Biochemist: The target is bacterial thioredoxin: MASEHVVNVTAETFAQEVLQSDVPIIVDFWAEWCGPCKAIAPFYEQLAANYGGKVKVAKVNVDHAQNIAAKYGIQAIPTFIAFKGGQPVNQLRGASKGELEKLFANAAA

The starting nanobody, numbered sequentially along its chain, is: QVQLVESGGALVQPGGSLRLSCAASGFTVRDKTMRWYRQAPGKEREWVAGMLSRSNITSYEDSVKGRFTISRDDARNTVYLQMNSLKPEDTAVYYCNVKIESDYWGQGTQVTVSS

This is the structural model for those sequences.
Amino acid sequence: MASEHVVNVTAETFAQEVLQSDVPIIVDFWAEWCGPCKAIAPFYEQLAANYGGKVKVAKVNVDHAQNIAAKYGIQAIPTFIAFKGGQPVNQLRGASKGELEKLFANAAA
Amino acid sequence: QVQLVESGGALVQPGGSLRLSCAASGFTVRDKTMRWYRQAPGKEREWVAGMLSRSNITSYEDSVKGRFTISRDDARNTVYLQMNSLKPEDTAVYYCNVKIESDYWGQGTQVTVSS
């Protein structure tokens, strides 16, 4: 069952959910085999709940969306990208909780 | 008939480097997500690094990030783990892994880091 605060986005829904979003949206690029991705996921969910209404929050499983990962130059996971008006405006490579919180705060500003 | 054969494990001093190899047969490594695990004595096997199929997207366990690099040689059907700045806590048997219909493992290669 999907989280009430984080939407699962596929290659087929990426344009609609991310590029056409009318509010800032943060996207977590992750994979099931990625230890750090799984370790930070509960904190990502917590941030999504805290910023509900200000920031949309999504995740993209790169095993099933390799063309999207390539388009945005993903070289390592996890990577978080903030989008505004369909454009990437900020990025965090890695699983730093403090930096992830800053990414959310900046997107909401 | 999937087979994975690890090699390159050795005894090295702290701060040293090693490159492990995982020669694969029965499948094309480029087409699969390839992973390295390790198992220290008395501990559970733990994930170390991974490389996504058909790409150069990687991820690493926090304790090895910045020191270890996974890579792939498509022509040789081989995956590597370059290990730099080795520490005694890196001592373990290292395993190459692929999941197809089930998990396949090699026999492992012993890395020992001690002064």

Structural biologist: All structures and effects on binding discussed here are computed predictions, not measurements.

Biochemist: The first step is G50M, in the binder's CDR2. What happens?

Structural biologist: The predicted effect is strongly negative. G50 only grazes the target's W33, and with methionine there is no reliable bound arrangement. A long side chain may have too little room here.

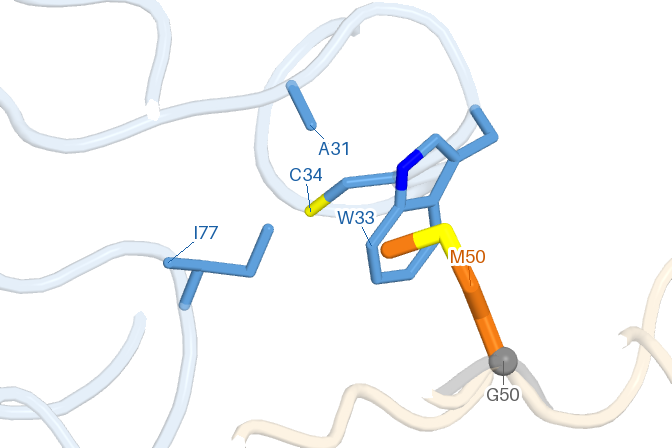
G50M laid onto the parent's pose, with the old side chain gray, the new one orange and target residues A31, W33, C34 and I77 blue. Dashes in these pictures mark polar contacts in a single prediction; the text counts only contacts that most of the models share.

Biochemist: What about S53H, in the same loop?

Structural biologist: Its predicted effect is positive, so this becomes the parent, the design that later mutations build on. Serine hydrogen-bonds to target Q66. Histidine instead rests against Q66 and hydrogen-bonds to the target's D63 backbone, while binder L52 loses its Q66 contact. The larger polar ring probably helps by bridging two target residues.

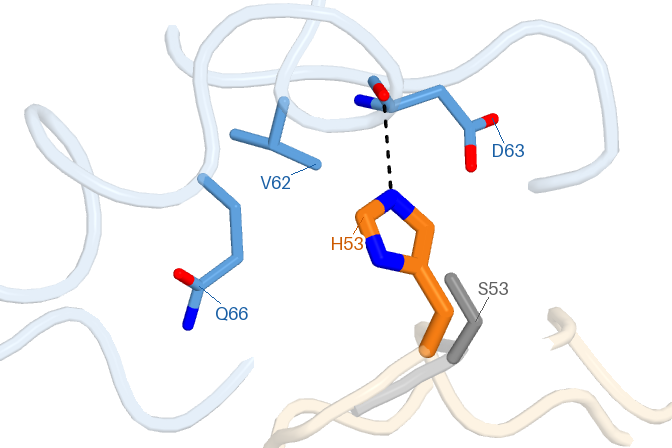
S53H with target residues V62, D63 and Q66.

Biochemist: And G50S on that parent?

Structural biologist: A large negative effect is predicted. The light touch on target W33 gives way to a complex with no dependable placement. Even serine may crowd this spot, or the backbone may need glycine's flexibility.

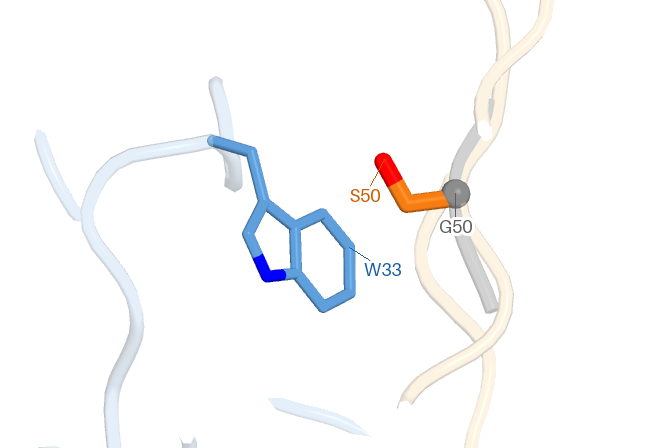
G50S laid onto the parent's pose, beside target W33.

Biochemist: How does T58V, further along CDR2, fare?

Structural biologist: The prediction is positive, and V58 is kept. Both residues form backbone-to-backbone hydrogen bonds with target Q75 and I77, so the contacts don't explain the gain. Valine's preference for an extended backbone might support that pairing.

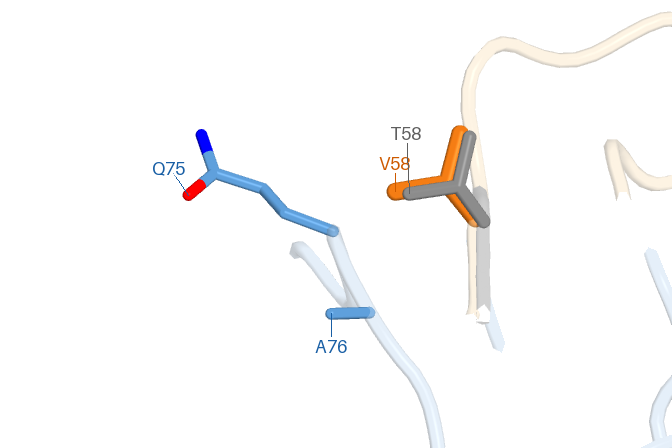
T58V with target residues Q75 and A76.

Biochemist: What does T33Y+R35G+G50M do, spanning CDR1 and CDR2?

Structural biologist: Its predicted effect is sharply negative. In the parent, all three positions touch target W33, G50 only faintly, and T33 hydrogen-bonds to target D63. The variant cannot be placed with confidence. G50M could be enough to cause this, given its earlier result, but the step doesn't separate the mutations.

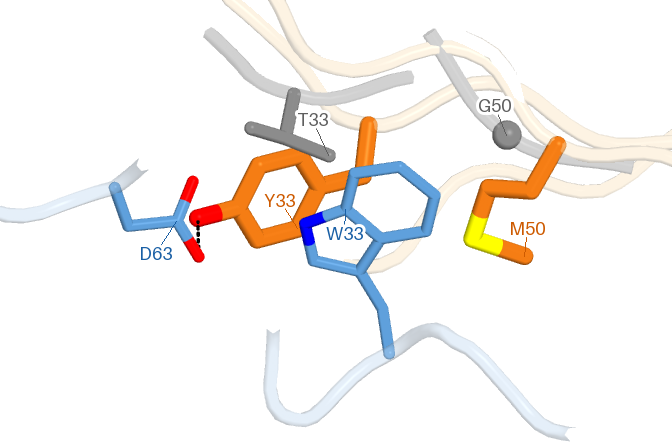
T33Y and G50M with target residues W33 and D63.

Biochemist: Next is L52G, in CDR2.

Structural biologist: That has a positive predicted effect and gives a new parent. Leucine lies against target W33, V62 and D63, whereas glycine just brushes W33 and D63. Binder R35 and W47 also lose their packing on W33, and T33 its hydrogen bond to D63. In exchange, H53 gains a backbone hydrogen bond to target Q66, I57 reaches target V62, and V58 meets target A76. Removing bulk seems to let the rest of CDR2 settle better.

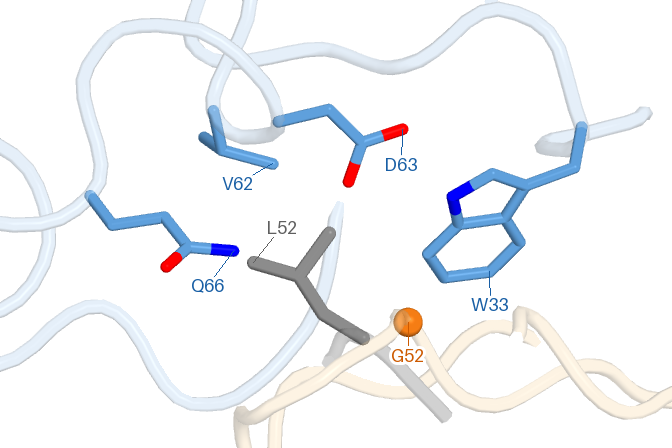
L52G with target residues W33, V62, D63 and Q66.

Biochemist: What follows from I57R, also in CDR2?

Structural biologist: A strongly negative predicted effect. Isoleucine sits against the target's hydrophobic W33, V62, I74 and I77. Arginine keeps V62 and I74, reaches target A69 and Q75, and hydrogen-bonds to the I74 backbone, but gives up W33 and I77. Binder V58 loses target A76 too. The new bond apparently cannot repay putting a long, charged group in a greasy patch.

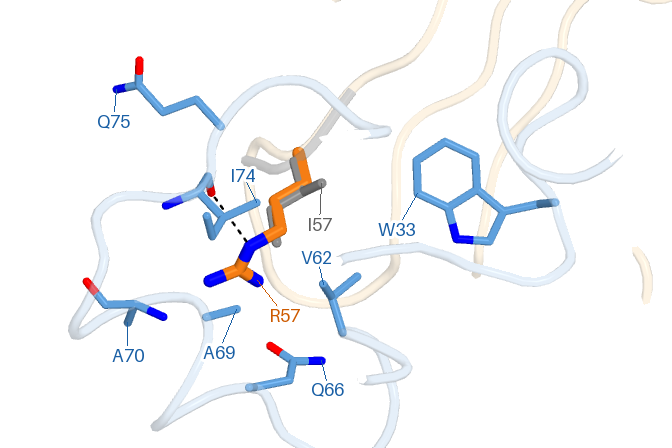
I57R with target residues W33, V62, Q66, A69, A70, I74 and Q75.

Biochemist: And nearby S55T?

Structural biologist: The predicted effect is about neutral, so the parent stays. Serine has no consistent target contact. Threonine, with its extra methyl group, leans on target Q66, but that contact alone seems to add little.

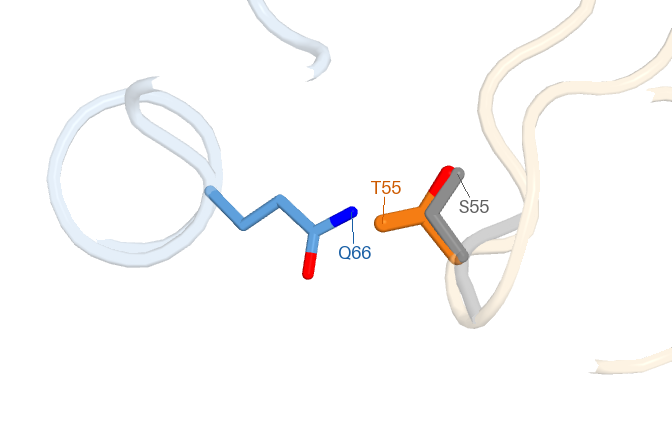
S55T with target residue Q66.

Biochemist: What does T33Y in CDR1 do by itself?

Structural biologist: It comes out heavily negative in the prediction. Threonine and tyrosine both lie against target W33, so the contacts offer no clear cause. The much larger ring may fit poorly beside the tryptophan.

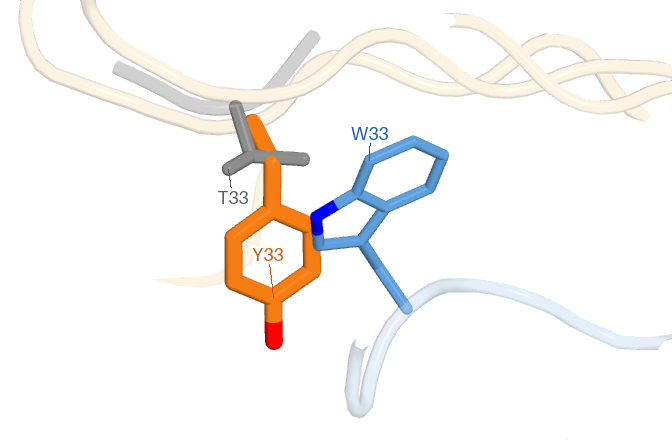
T33Y with target residue W33.

Biochemist: How about R30Y+S55T+N56R, with one mutation in CDR1 and two in CDR2?

Structural biologist: Together their predicted effect is positive, and all three pass into the parent. Position 30 has no consistent target contact before or after, and position 56 still only skims target Q75. T55 adds packing against target Q66, but that mutation was neutral alone. The gain therefore presumably involves one or both of the others, in a way the contacts don't reveal.

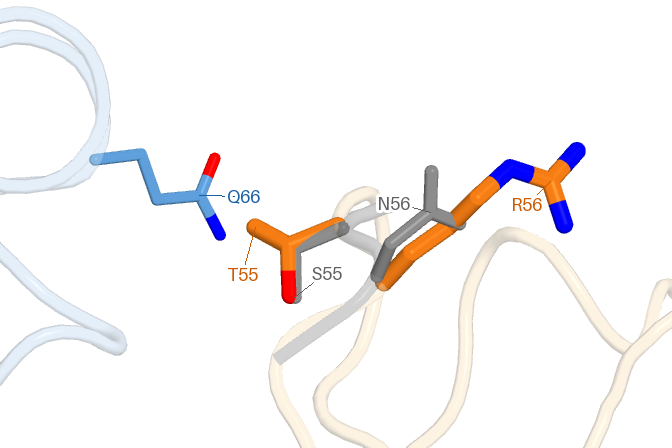
S55T and N56R with target residue Q66.

Biochemist: What happens with S59T, at the end of CDR2?

Structural biologist: The predicted effect is large and negative. Like serine, threonine nestles against target W33, C34 and I77 and hydrogen-bonds to the I77 backbone. Elsewhere, though, binder W47 loses target G35, and H53 loses a hydrogen bond to target Q66. An extra methyl in a snug site may shift the whole binder.

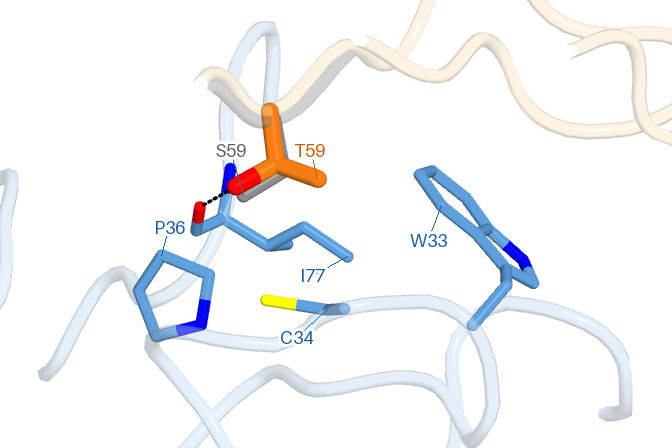
S59T with target residues W33, C34, P36 and I77.

Biochemist: And I57P, in the same loop?

Structural biologist: Strongly negative, by the prediction. Of isoleucine's contacts with target V62, I74, A76 and I77, proline retains only I77. Around target Q66, binder H53 trades its backbone hydrogen bond for packing, while T55 trades packing for a hydrogen bond. Proline is probably too short to cover the patch, and its rigid ring may distort the loop.

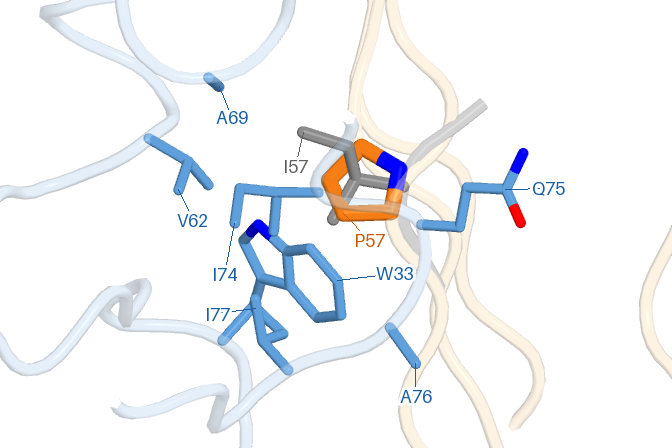
I57P with target residues W33, V62, A69, I74, Q75, A76 and I77.

Biochemist: What about S59N?

Structural biologist: Its predicted effect is severely negative. Serine fits against target W33, C34 and I77 and bonds to the I77 backbone, but with asparagine no trustworthy complex emerges. Since threonine also fares badly, being polar seems insufficient here unless the side chain is also very small.

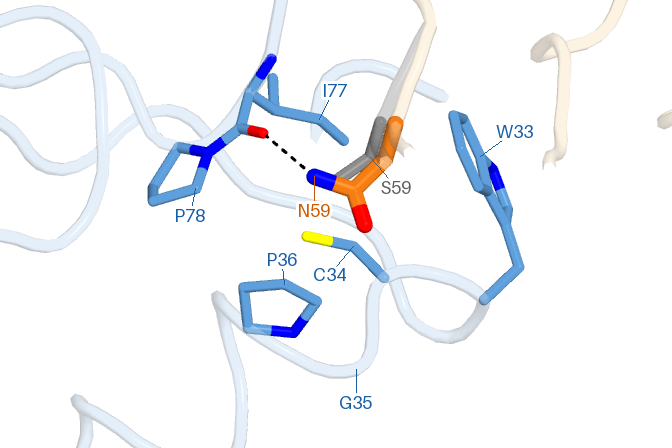
S59N with target residues W33, C34, G35, P36, I77 and P78.

Biochemist: How does R54N in CDR2 compare with the parent?

Structural biologist: The predicted effect is essentially nil, and R54 stays. Either residue makes only glancing contact with target Q66, which may be why losing the charge matters so little.

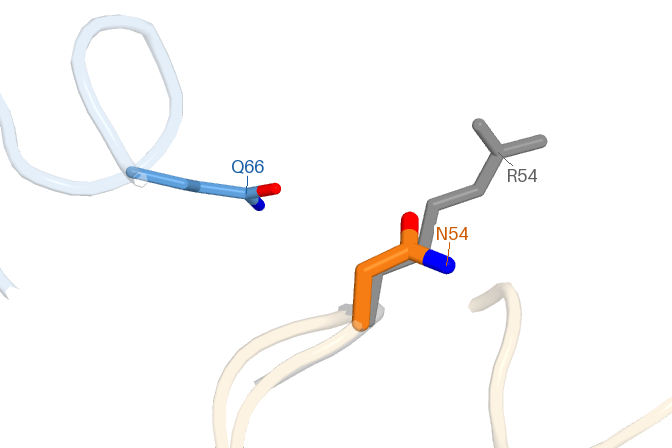
R54N with target residue Q66.

Biochemist: Next is R35H+G50A+I57V, across CDR1 and CDR2.

Structural biologist: The combination has a negative predicted effect. Position 35 still hardly reaches target W33, while alanine at 50 now presses against it. Valine at 57 keeps target A76 and I77 and gains W33, but loses V62 and I74. Binder W47 also loses target G35. Crowding at 50 and shorter reach at 57 are both plausible causes, though no mutation is isolated.

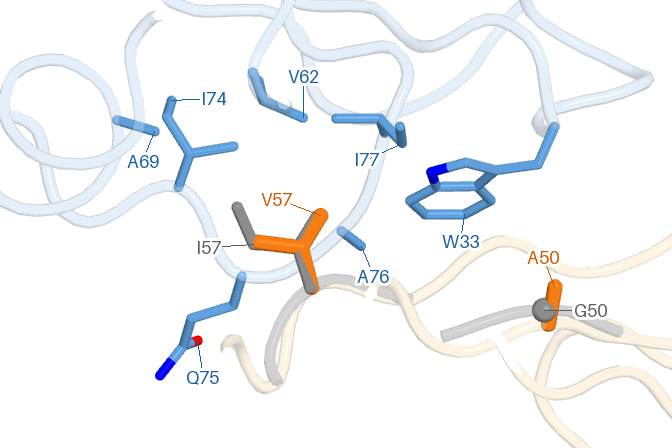
I57V and G50A with target residues W33, V62, A69, I74, Q75, A76 and I77.

Biochemist: And G50S+T55P+I57L, all in CDR2?

Structural biologist: The prediction is strongly negative. In the parent, G50 grazes target W33, T55 meets target Q66 and I57 covers the hydrophobic patch, but the variant has no reliable placement. G50S alone did the same to an earlier parent, so this says little about the other two mutations.

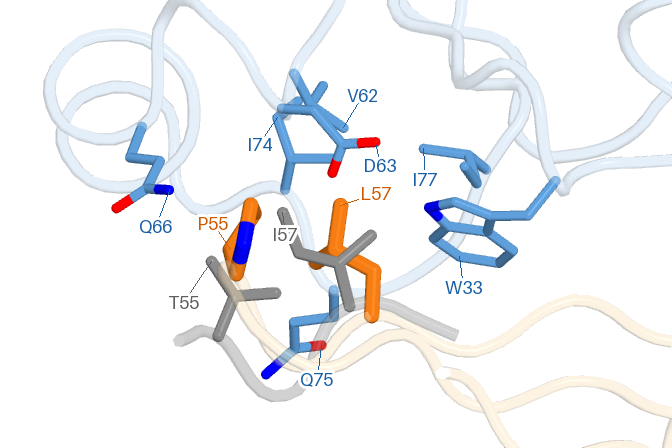
I57L and T55P with target residues W33, V62, D63, Q66, I74, Q75 and I77.

Biochemist: What does G50L do?

Structural biologist: It has a large negative predicted effect. Leucine turns glycine's faint touch on target W33 into packing, and binder H53, T55 and I57 also come against W33. Meanwhile, W47 loses target G35, and H53 loses both its packing on target D63 and its backbone hydrogen bond to Q66. The added bulk appears to force a poorer seating.

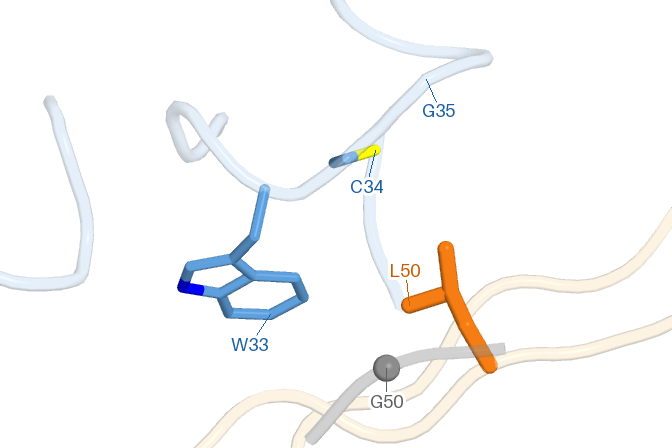
G50L with target residues W33, C34 and G35.

Biochemist: And G52I, two residues along?

Structural biologist: There the predicted effect is negative. Isoleucine lies against target W33, V62 and D63, where glycine makes little contact. It restores binder T33's hydrogen bond to D63 and the packing of R35 and W47 on W33. However, H53 loses its D63 packing and its backbone bond to target Q66, and I57 loses V62. This largely reverses L52G, suggesting that the seating of CDR2 matters more than the regained contacts.

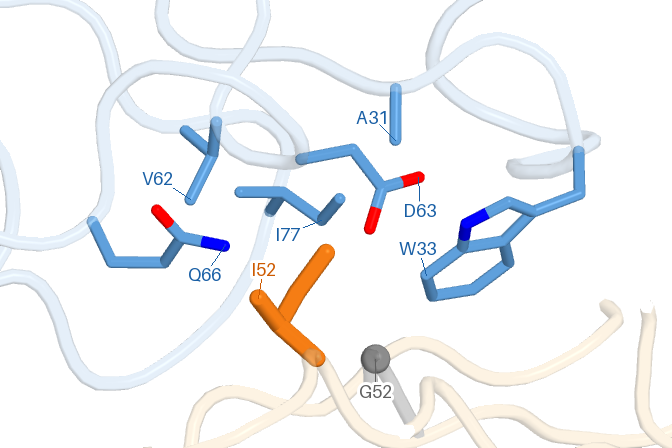
G52I with target residues A31, W33, V62, D63, Q66 and I77.

Biochemist: Which design is best overall?

Structural biologist: The one carrying R30Y+L52G+S53H+S55T+N56R+T58V. Relative to the start, the predicted effect is strongly positive, and the interface is modelled with confidence. Its sequence is: QVQLVESGGALVQPGGSLRLSCAASGFTVYDKTMRWYRQAPGKEREWVAGMGHRTRIVSYEDSVKGRFTISRDDARNTVYLQMNSLKPEDTAVYYCNVKIESDYWGQGTQVTVSS

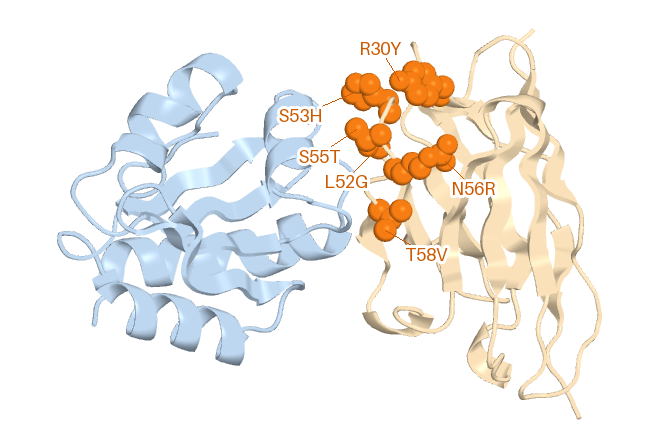
The final complex, with the target pale blue, the binder pale orange and side chains that differ from the start as orange spheres.

Biochemist: So what does this target want from a binder?

Structural biologist: The predictions favor an interface carried by CDR2. Binder position 58, better as valine than threonine, pairs its backbone with target Q75 and I77. On either side, hydrophobic I57 covers target V62, I74, A76 and I77, and small, polar S59 fits against target W33 and C34 while bonding to the I77 backbone. The polar ring of H53 engages target D63 and Q66, with T55 also resting on Q66. Outside CDR2, compact T33 meets target W33, and the aromatic framework residue W47 lies on target G35 and P36.

They also favor glycine at binder positions 50 and 52, apparently to leave room beside target W33. They disfavor tyrosine at 33, arginine or proline at 57, and even modest enlargement of S59. Added contacts tend to be a poor trade here when they unseat the rest of CDR2.